The target is a redoxin domain-containing protein from Leptospira.

Target sequence: MPKFSIEDQYGKTFTHQSQKGKPVLILGCELKDIELCRKLGRKIYWKMQNLLWKDSNKVSFLFYLNLKETNSLVEKYLEDAKSKEFESVLLDRKGELAEGLQREKAYLRIFDKKGKQIHREYLSEVDETKIKEIHSILKEEI

Starting minibinder sequence: NGNEPMTDQDARYAMSGLYLAFEDENPADQEQGREVIIEQYRKNPGRLRELFEIFIREFGLDPEEARRIFEEIVAKA

Modelled complex:
Amino acid sequence: MPKFSIEDQYGKTFTHQSQKGKPVLILGCELKDIELCRKLGRKIYWKMQNLLWKDSNKVSFLFYLNLKETNSLVEKYLEDAKSKEFESVLLDRKGELAEGLQREKAYLRIFDKKGKQIHREYLSEVDETKIKEIHSILKEEI
Amino acid sequence: NGNEPMTDQDARYAMSGLYLAFEDENPADQEQGREVIIEQYRKNPGRLRELFEIFIREFGLDPEEARRIFEEIVAKA
């Protein structure tokens, strides 16, 4: 798992170390692709909360935006996000998770309890087959 | 029945039901979402209504239409 220390829009810090002991799903995008990541991330997250139900707290779900080289427009985005009570989104201002990002794609990575990457994929959509695949991977690692 | 406490895990499951019923495109999963909503409503109708209002706001739903549909769902509880 890449080393990172990133705050969400509410000021809560998430680190690679705090993810130890759980399988981790990380989904991220370039800032320009925020709507794609919001759509796909919400679908993955809420369908997994249903499918995993009693075991949903045994998996870490992290969503991030690459904000490296950002400006005053990003600060306005952050202020708006606080007022809307949106899901936690890691604001990657330093680009600690930016390697491998592609435009117009969401970058999905899954890590086991020990932080070993066990899945990597670029997504422009998430259908039922993909949901079942993600569920199977996470269930096996719980 | 009707006043059972809702754990954080129960709340996430209830929200997943709202997502399936209102936002998902798969009809079988939409039906499962409605079943989850009915079950959770029977456990704690007040809390589920609070979660539903949060859901409307976070997903930008039309409040009038969403509430009408929600009431049709929970009428079966």

All structures and binding effects described here are predicted by computation rather than measured.

The first candidate is Y13H/F59H, and the predicted verdict is strongly detrimental. Binder Y13, in helix 1, rests against target N50 and W53, whereas histidine keeps only W53. In helix 3, the packing of F59 against target R42 dwindles to a marginal contact, and binder S16 loses target W46. The smaller rings probably cover too little surface. The starting design remains the incumbent.

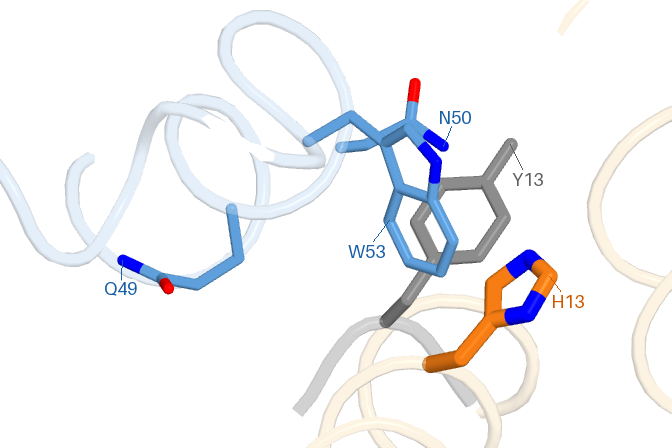
Y13H beside target Q49, N50 and W53, with the old side chain in gray, the new one in orange and target residues in blue. In every panel, a dashed line is a polar contact in that particular model; the description keeps to bonds found in a majority of the models.

For binding to the target, Q32K/F59L is predicted to be highly detrimental. In binder helix 2, lysine preserves the hydrogen bond from Q32 to target N50 and adds packing. L59, however, only grazes target R42, suggesting that a branched side chain supports the arginine less well than a flat ring.

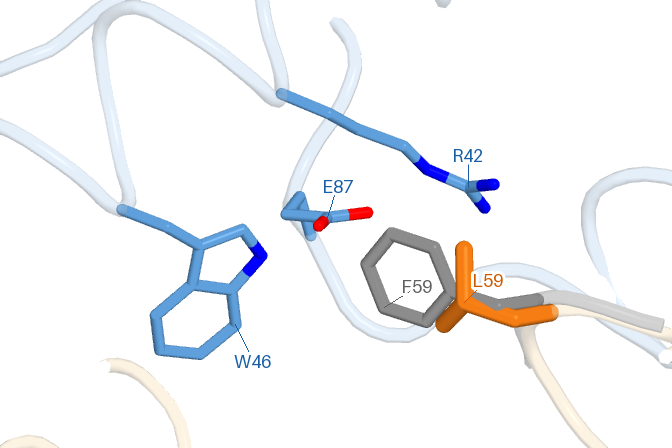
F59L with target R42, W46 and E87.

Modeled next is D29L/F59M, which appears to impair binding severely. It removes the carboxylate in binder helix 2 that pairs with target K47, along with the ring that meets target R42. The candidate cannot be placed reliably on the target, so its new contacts are unknown.

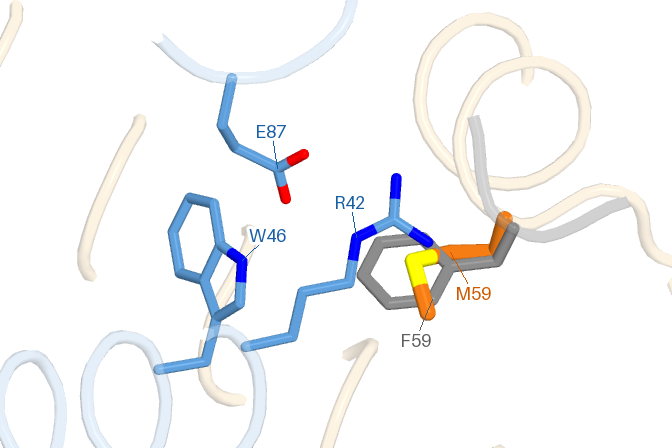
F59M, superimposed on the incumbent's pose, with target R42, W46 and E87.

With D10E/D29S, predicted target engagement improves on the incumbent. In binder helix 1, D10 has no stable contact, while E10 just reaches target W53. S29 trades the salt bridge to target K47 for a hydrogen bond and removes a negative charge near target E128, which may relieve repulsion. Binder R12 also gains a hydrogen bond to target N57, and binder D24 gains packing with target K47. Both mutations are carried forward.

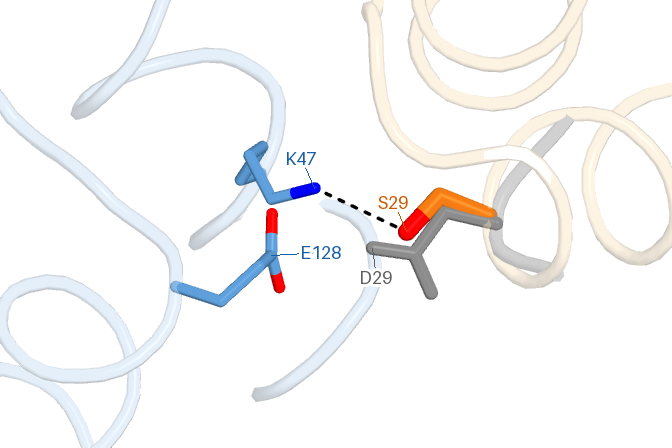
D29S with target K47 and E128.

S29E/F59Y appears in the model to impair binding greatly. Binder E29 restores the salt bridge to target K47, but also the potential repulsion from target E128. Y59 stays against target R42 and adds a hydrogen bond to W46. These gains may be outweighed by lost packing of binder D24, N26 and E58 against target K47, E128 and F86, respectively.

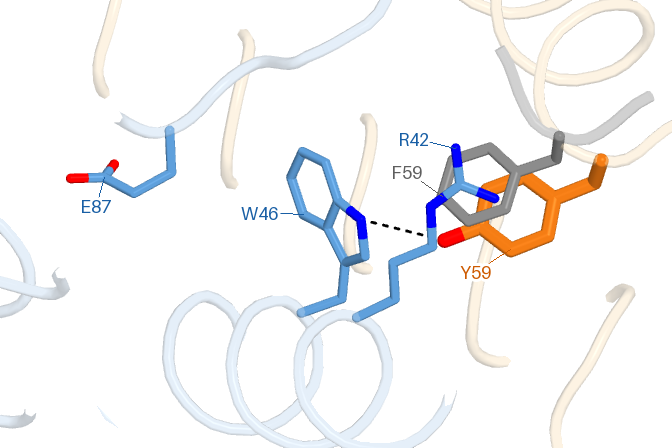
F59Y with target R42, W46 and E87.

When N26H/F59D is put into the binder, predicted affinity falls sharply. Loop position 26 touches target E128 as before. D59 exchanges ring packing for a salt bridge with target R42, which also pairs with binder E23. Meanwhile, binder E58 shifts its backbone hydrogen bond from target R42 to R38 and loses packing with F86. Charge pairing seems a poor substitute for the original fit.

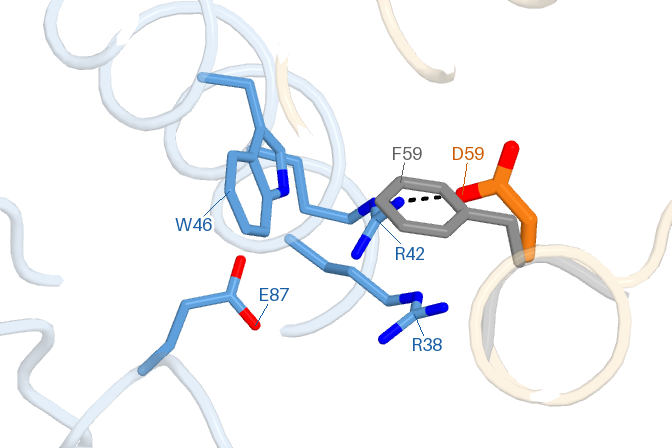
F59D with target R38, R42, W46 and E87.

The next candidate is M15Y/E58S, and the computed verdict is beneficial. In binder helix 1, Y15 lies against target W46 as methionine does, perhaps offering a better-matched aromatic surface. In helix 3, S58 gives up glutamate's contacts with target E85 and F86, keeps the backbone hydrogen bond to R42, and adds hydrogen bonds to R42 and the K84 backbone.

The smaller side chain may let this helix settle closer, since binder I54 now touches target E85 and binder R57 forms a salt bridge with it. Binder E10 also sits more fully against target W53. Neither mutation can be credited alone, and both join the incumbent.

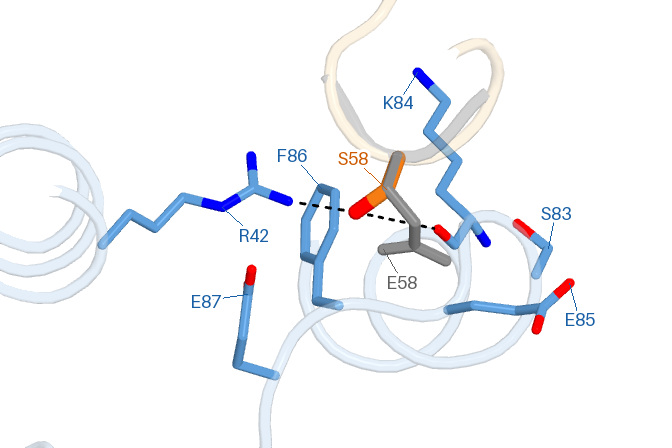
E58S with target R42, K84, E85 and F86.

For predicted binding, E10K/E25Y is detrimental. Binder position 10 still meets target W53, and loop position 25 still lacks a stable partner. Binder M6 gains contact with target W46, but binder D24 loses packing with target K47 and binder S58 loses its bond to target K84. The cost may therefore be indirect.

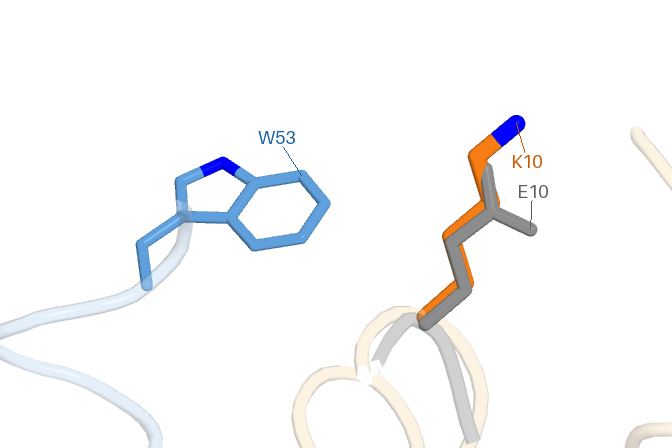
E10K with target W53.

Modeled here is Y15L/F59H, which appears to weaken binding substantially. The new side chains retain their respective target partners, W46 and R42. However, binder R12 no longer packs against target W46, nor binder Y19 and D24 against target K47, suggesting that the smaller residues loosen the surrounding interface.

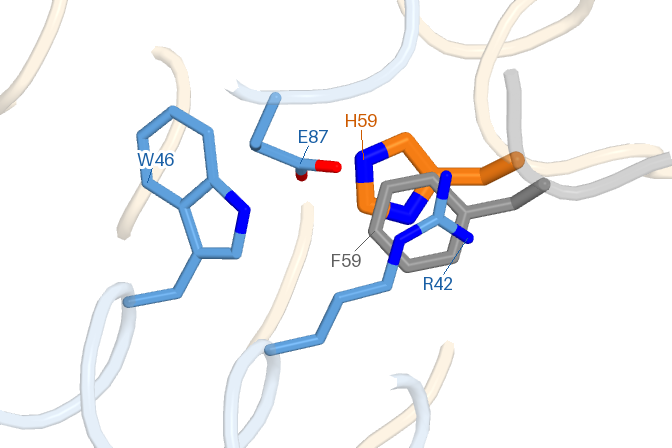
F59H with target R42, W46 and E87.

With Y19H/F59Y, predicted engagement is reduced relative to the incumbent. Y19 in binder helix 1 spans target K43, W46 and K47, whereas histidine meets R42 and W46. Binder Y59 retains the packing against target R42. Uncovering the hydrocarbon stems of the lysines is a plausible cost, although F59Y may also contribute.

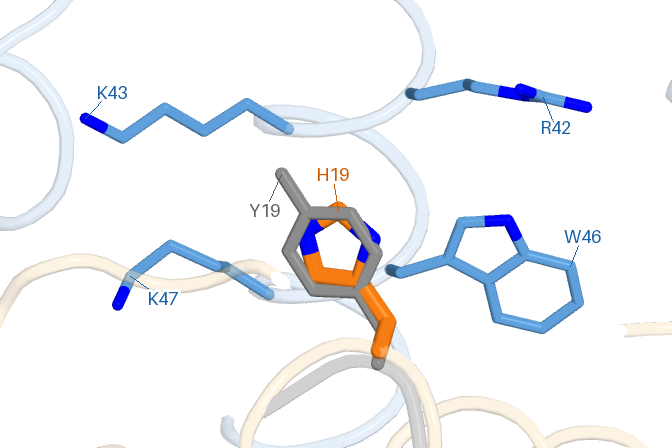
Y19H with target R42, K43, W46 and K47.

Q9T/Y19Q appears to impair modeled binding severely. Q9 in binder helix 1 hydrogen-bonds to the backbone of target W53 and K54 and lies against both, as well as N57. Threonine may be too short for this, and Q19 lacks the ring that covers target K43, W46 and K47. No dependable pose emerges to check either inference.

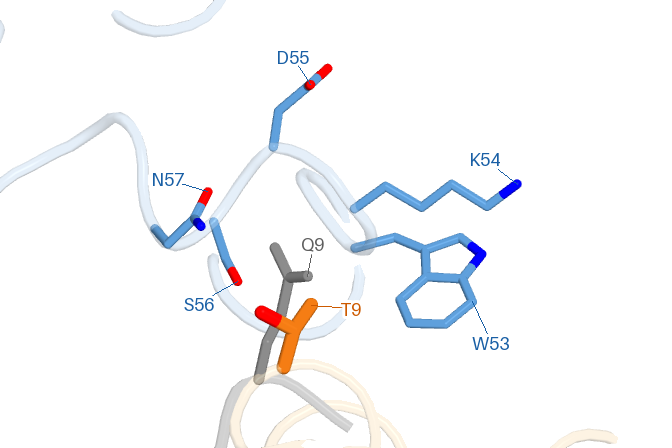
Q9T with target W53, K54 and N57.

When R12Y/Y19A is introduced, expected affinity drops steeply. R12 in binder helix 1 lies along target W46 and Q49 and hydrogen-bonds to Q49 and N57, an arrangement that a rigid ring is unlikely to reproduce. Alanine also removes most of the packing surface of binder Y19. The candidate's binding geometry is unresolved.

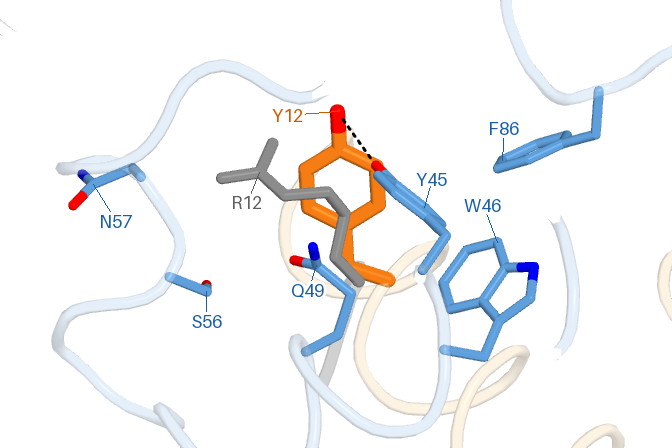
R12Y with target W46, Q49 and N57.

For the A11V/Q32R candidate, the predicted verdict is essentially inconsequential. Position 11 in binder helix 1 has no persistent target contact with either side chain, and position 32 only brushes target N50 before and after. Binder S16 gains a hydrogen bond to target N50 and binder Y19 reaches target R42, perhaps offsetting the lost bond from binder S58 to target K84. The incumbent is retained.

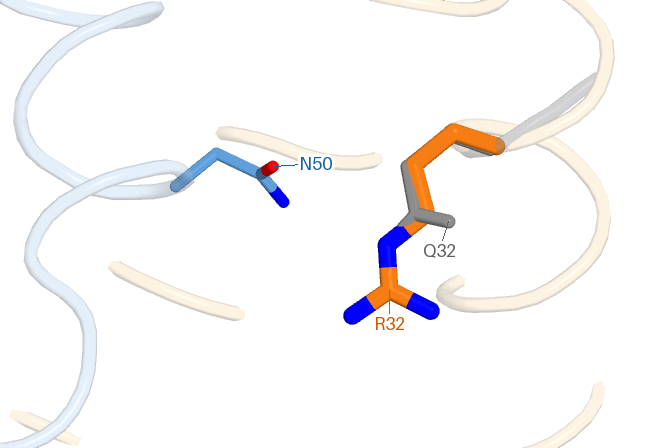
Q32R with target N50.

For binding to the target, S16E/F59N is computed to be strongly detrimental. The small S16 in binder helix 1 nestles against target W46, Q49 and N50, where a longer, charged side chain may not fit. F59N also removes the ring beside target R42. The predicted placement is too uncertain to assign new contacts.

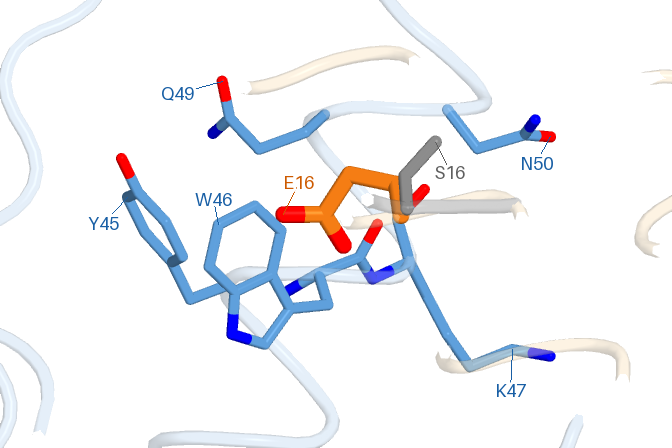
S16E, superimposed on the incumbent's pose, with target W46, Q49 and N50.

The next model carries Y13G/E25D, which appears to impair binding. Glycine gives up the packing of binder Y13 against target N50 and W53, scarcely reaching the latter, while D25 gains only a glancing contact with target K43. Binder Q9 and E10 also lose packing with target W53, and binder S16 with target W46, so the tyrosine may help seat its neighbors.

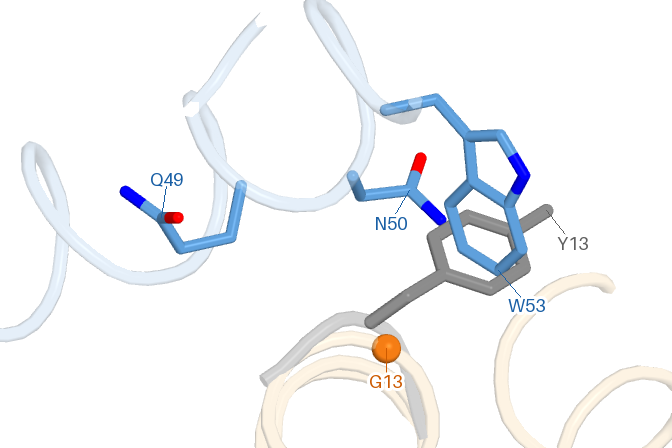
Y13G with target Q49, N50 and W53.

With Y15F/E25F, computed engagement falls far below that of the incumbent. Binder F15 still rests on target W46, and position 25 still has no lasting contact, so the local contacts do not explain the drop. Elsewhere, binder D24 and I54 lose packing with target K47 and E85, respectively, and binder S58 loses its bond to target K84.

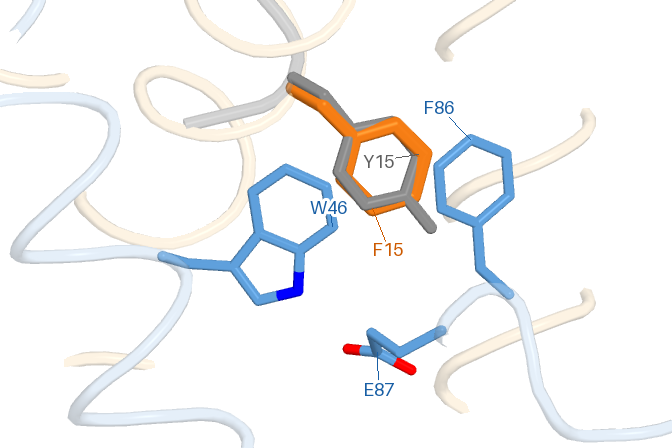
Y15F with target W46, F86 and E87.

E10L/R12Y appears to weaken predicted binding greatly. It replaces the binder glutamate that lies against target W53 and the arginine that engages target W46, Q49 and N57. No trustworthy pose results, as with the earlier R12Y candidate. This points toward a need for the arginine without isolating it.

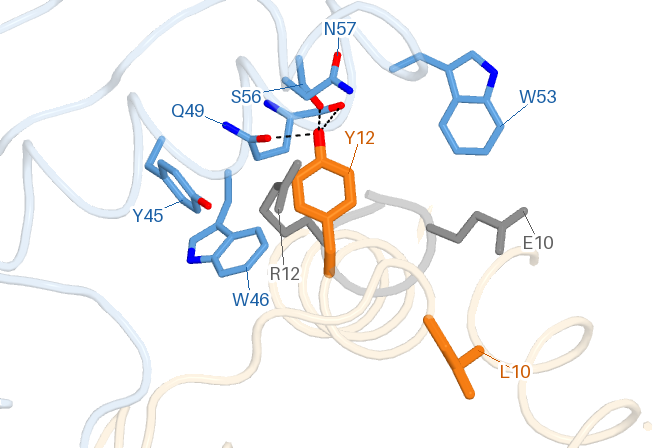
E10L/R12Y with target W46, Q49, W53 and N57.

When R12S/D24L is put into the binder, modeled affinity falls sharply. S12 retains packing with target Q49 but loses W46 and the hydrogen bonds to Q49 and N57. In the binder loop, L24 only skims target K43 and K47, giving up aspartate's packing and salt bridge with K47. Any relief of repulsion from target E128 seems insufficient to compensate. Binder Q9 also loses packing with target W53, and binder S58 its bond to target K84.

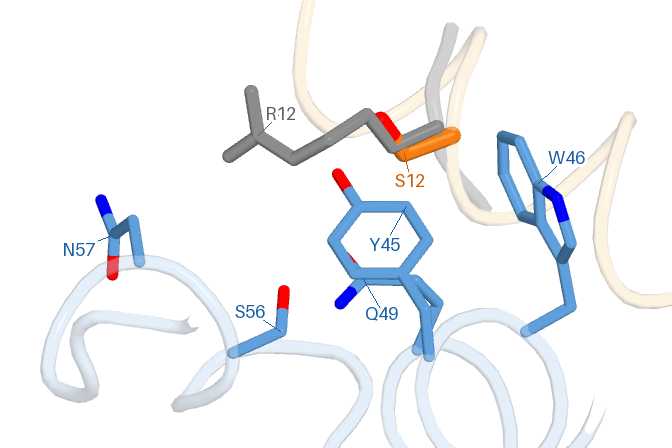
R12S with target W46, Q49 and N57.

The best design overall carries D10E/M15Y/D29S/E58S. It is predicted to bind far better than the starting design, and its interface is modeled with confidence.

Final sequence: NGNEPMTDQEARYAYSGLYLAFEDENPASQEQGREVIIEQYRKNPGRLRELFEIFIRSFGLDPEEARRIFEEIVAKA

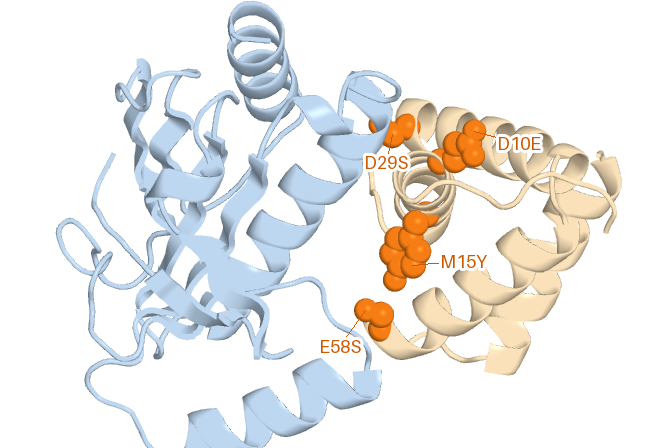
The final complex, with the target in pale blue, the binder in pale orange and the side chains that differ from the start as orange spheres.

The predictions favor a binder whose first helix covers the target surface from K43 to W53. Aromatic binder residues supply much of this cover, with Y13 against target N50 and W53, Y15 against target W46, and Y19 across target K43, W46 and K47. A small residue at binder position 16 fits among them, with further packing from binder E10 and L20. The long polar side chains of binder Q9 and R12 provide hydrogen bonds, the former to the target backbone at W53 and K54 and the latter to target Q49 and N57.

Near target K47 and E128, the favored arrangement is an acidic residue at binder position 24 and a small neutral hydrogen-bonding residue at 29. At target R42 it is binder S58 and F59, with binder I54 and R57 engaging target E85.

The predictions disfavor shrinking the rings at binder positions 13 and 19, shortening Q9, enlarging S16, returning an acid to position 29, or replacing R12, Y15, D24 or F59, even when the replacement adds a salt bridge or hydrogen bond. Because every candidate carries a pair of mutations, these preferences for individual positions remain inferences.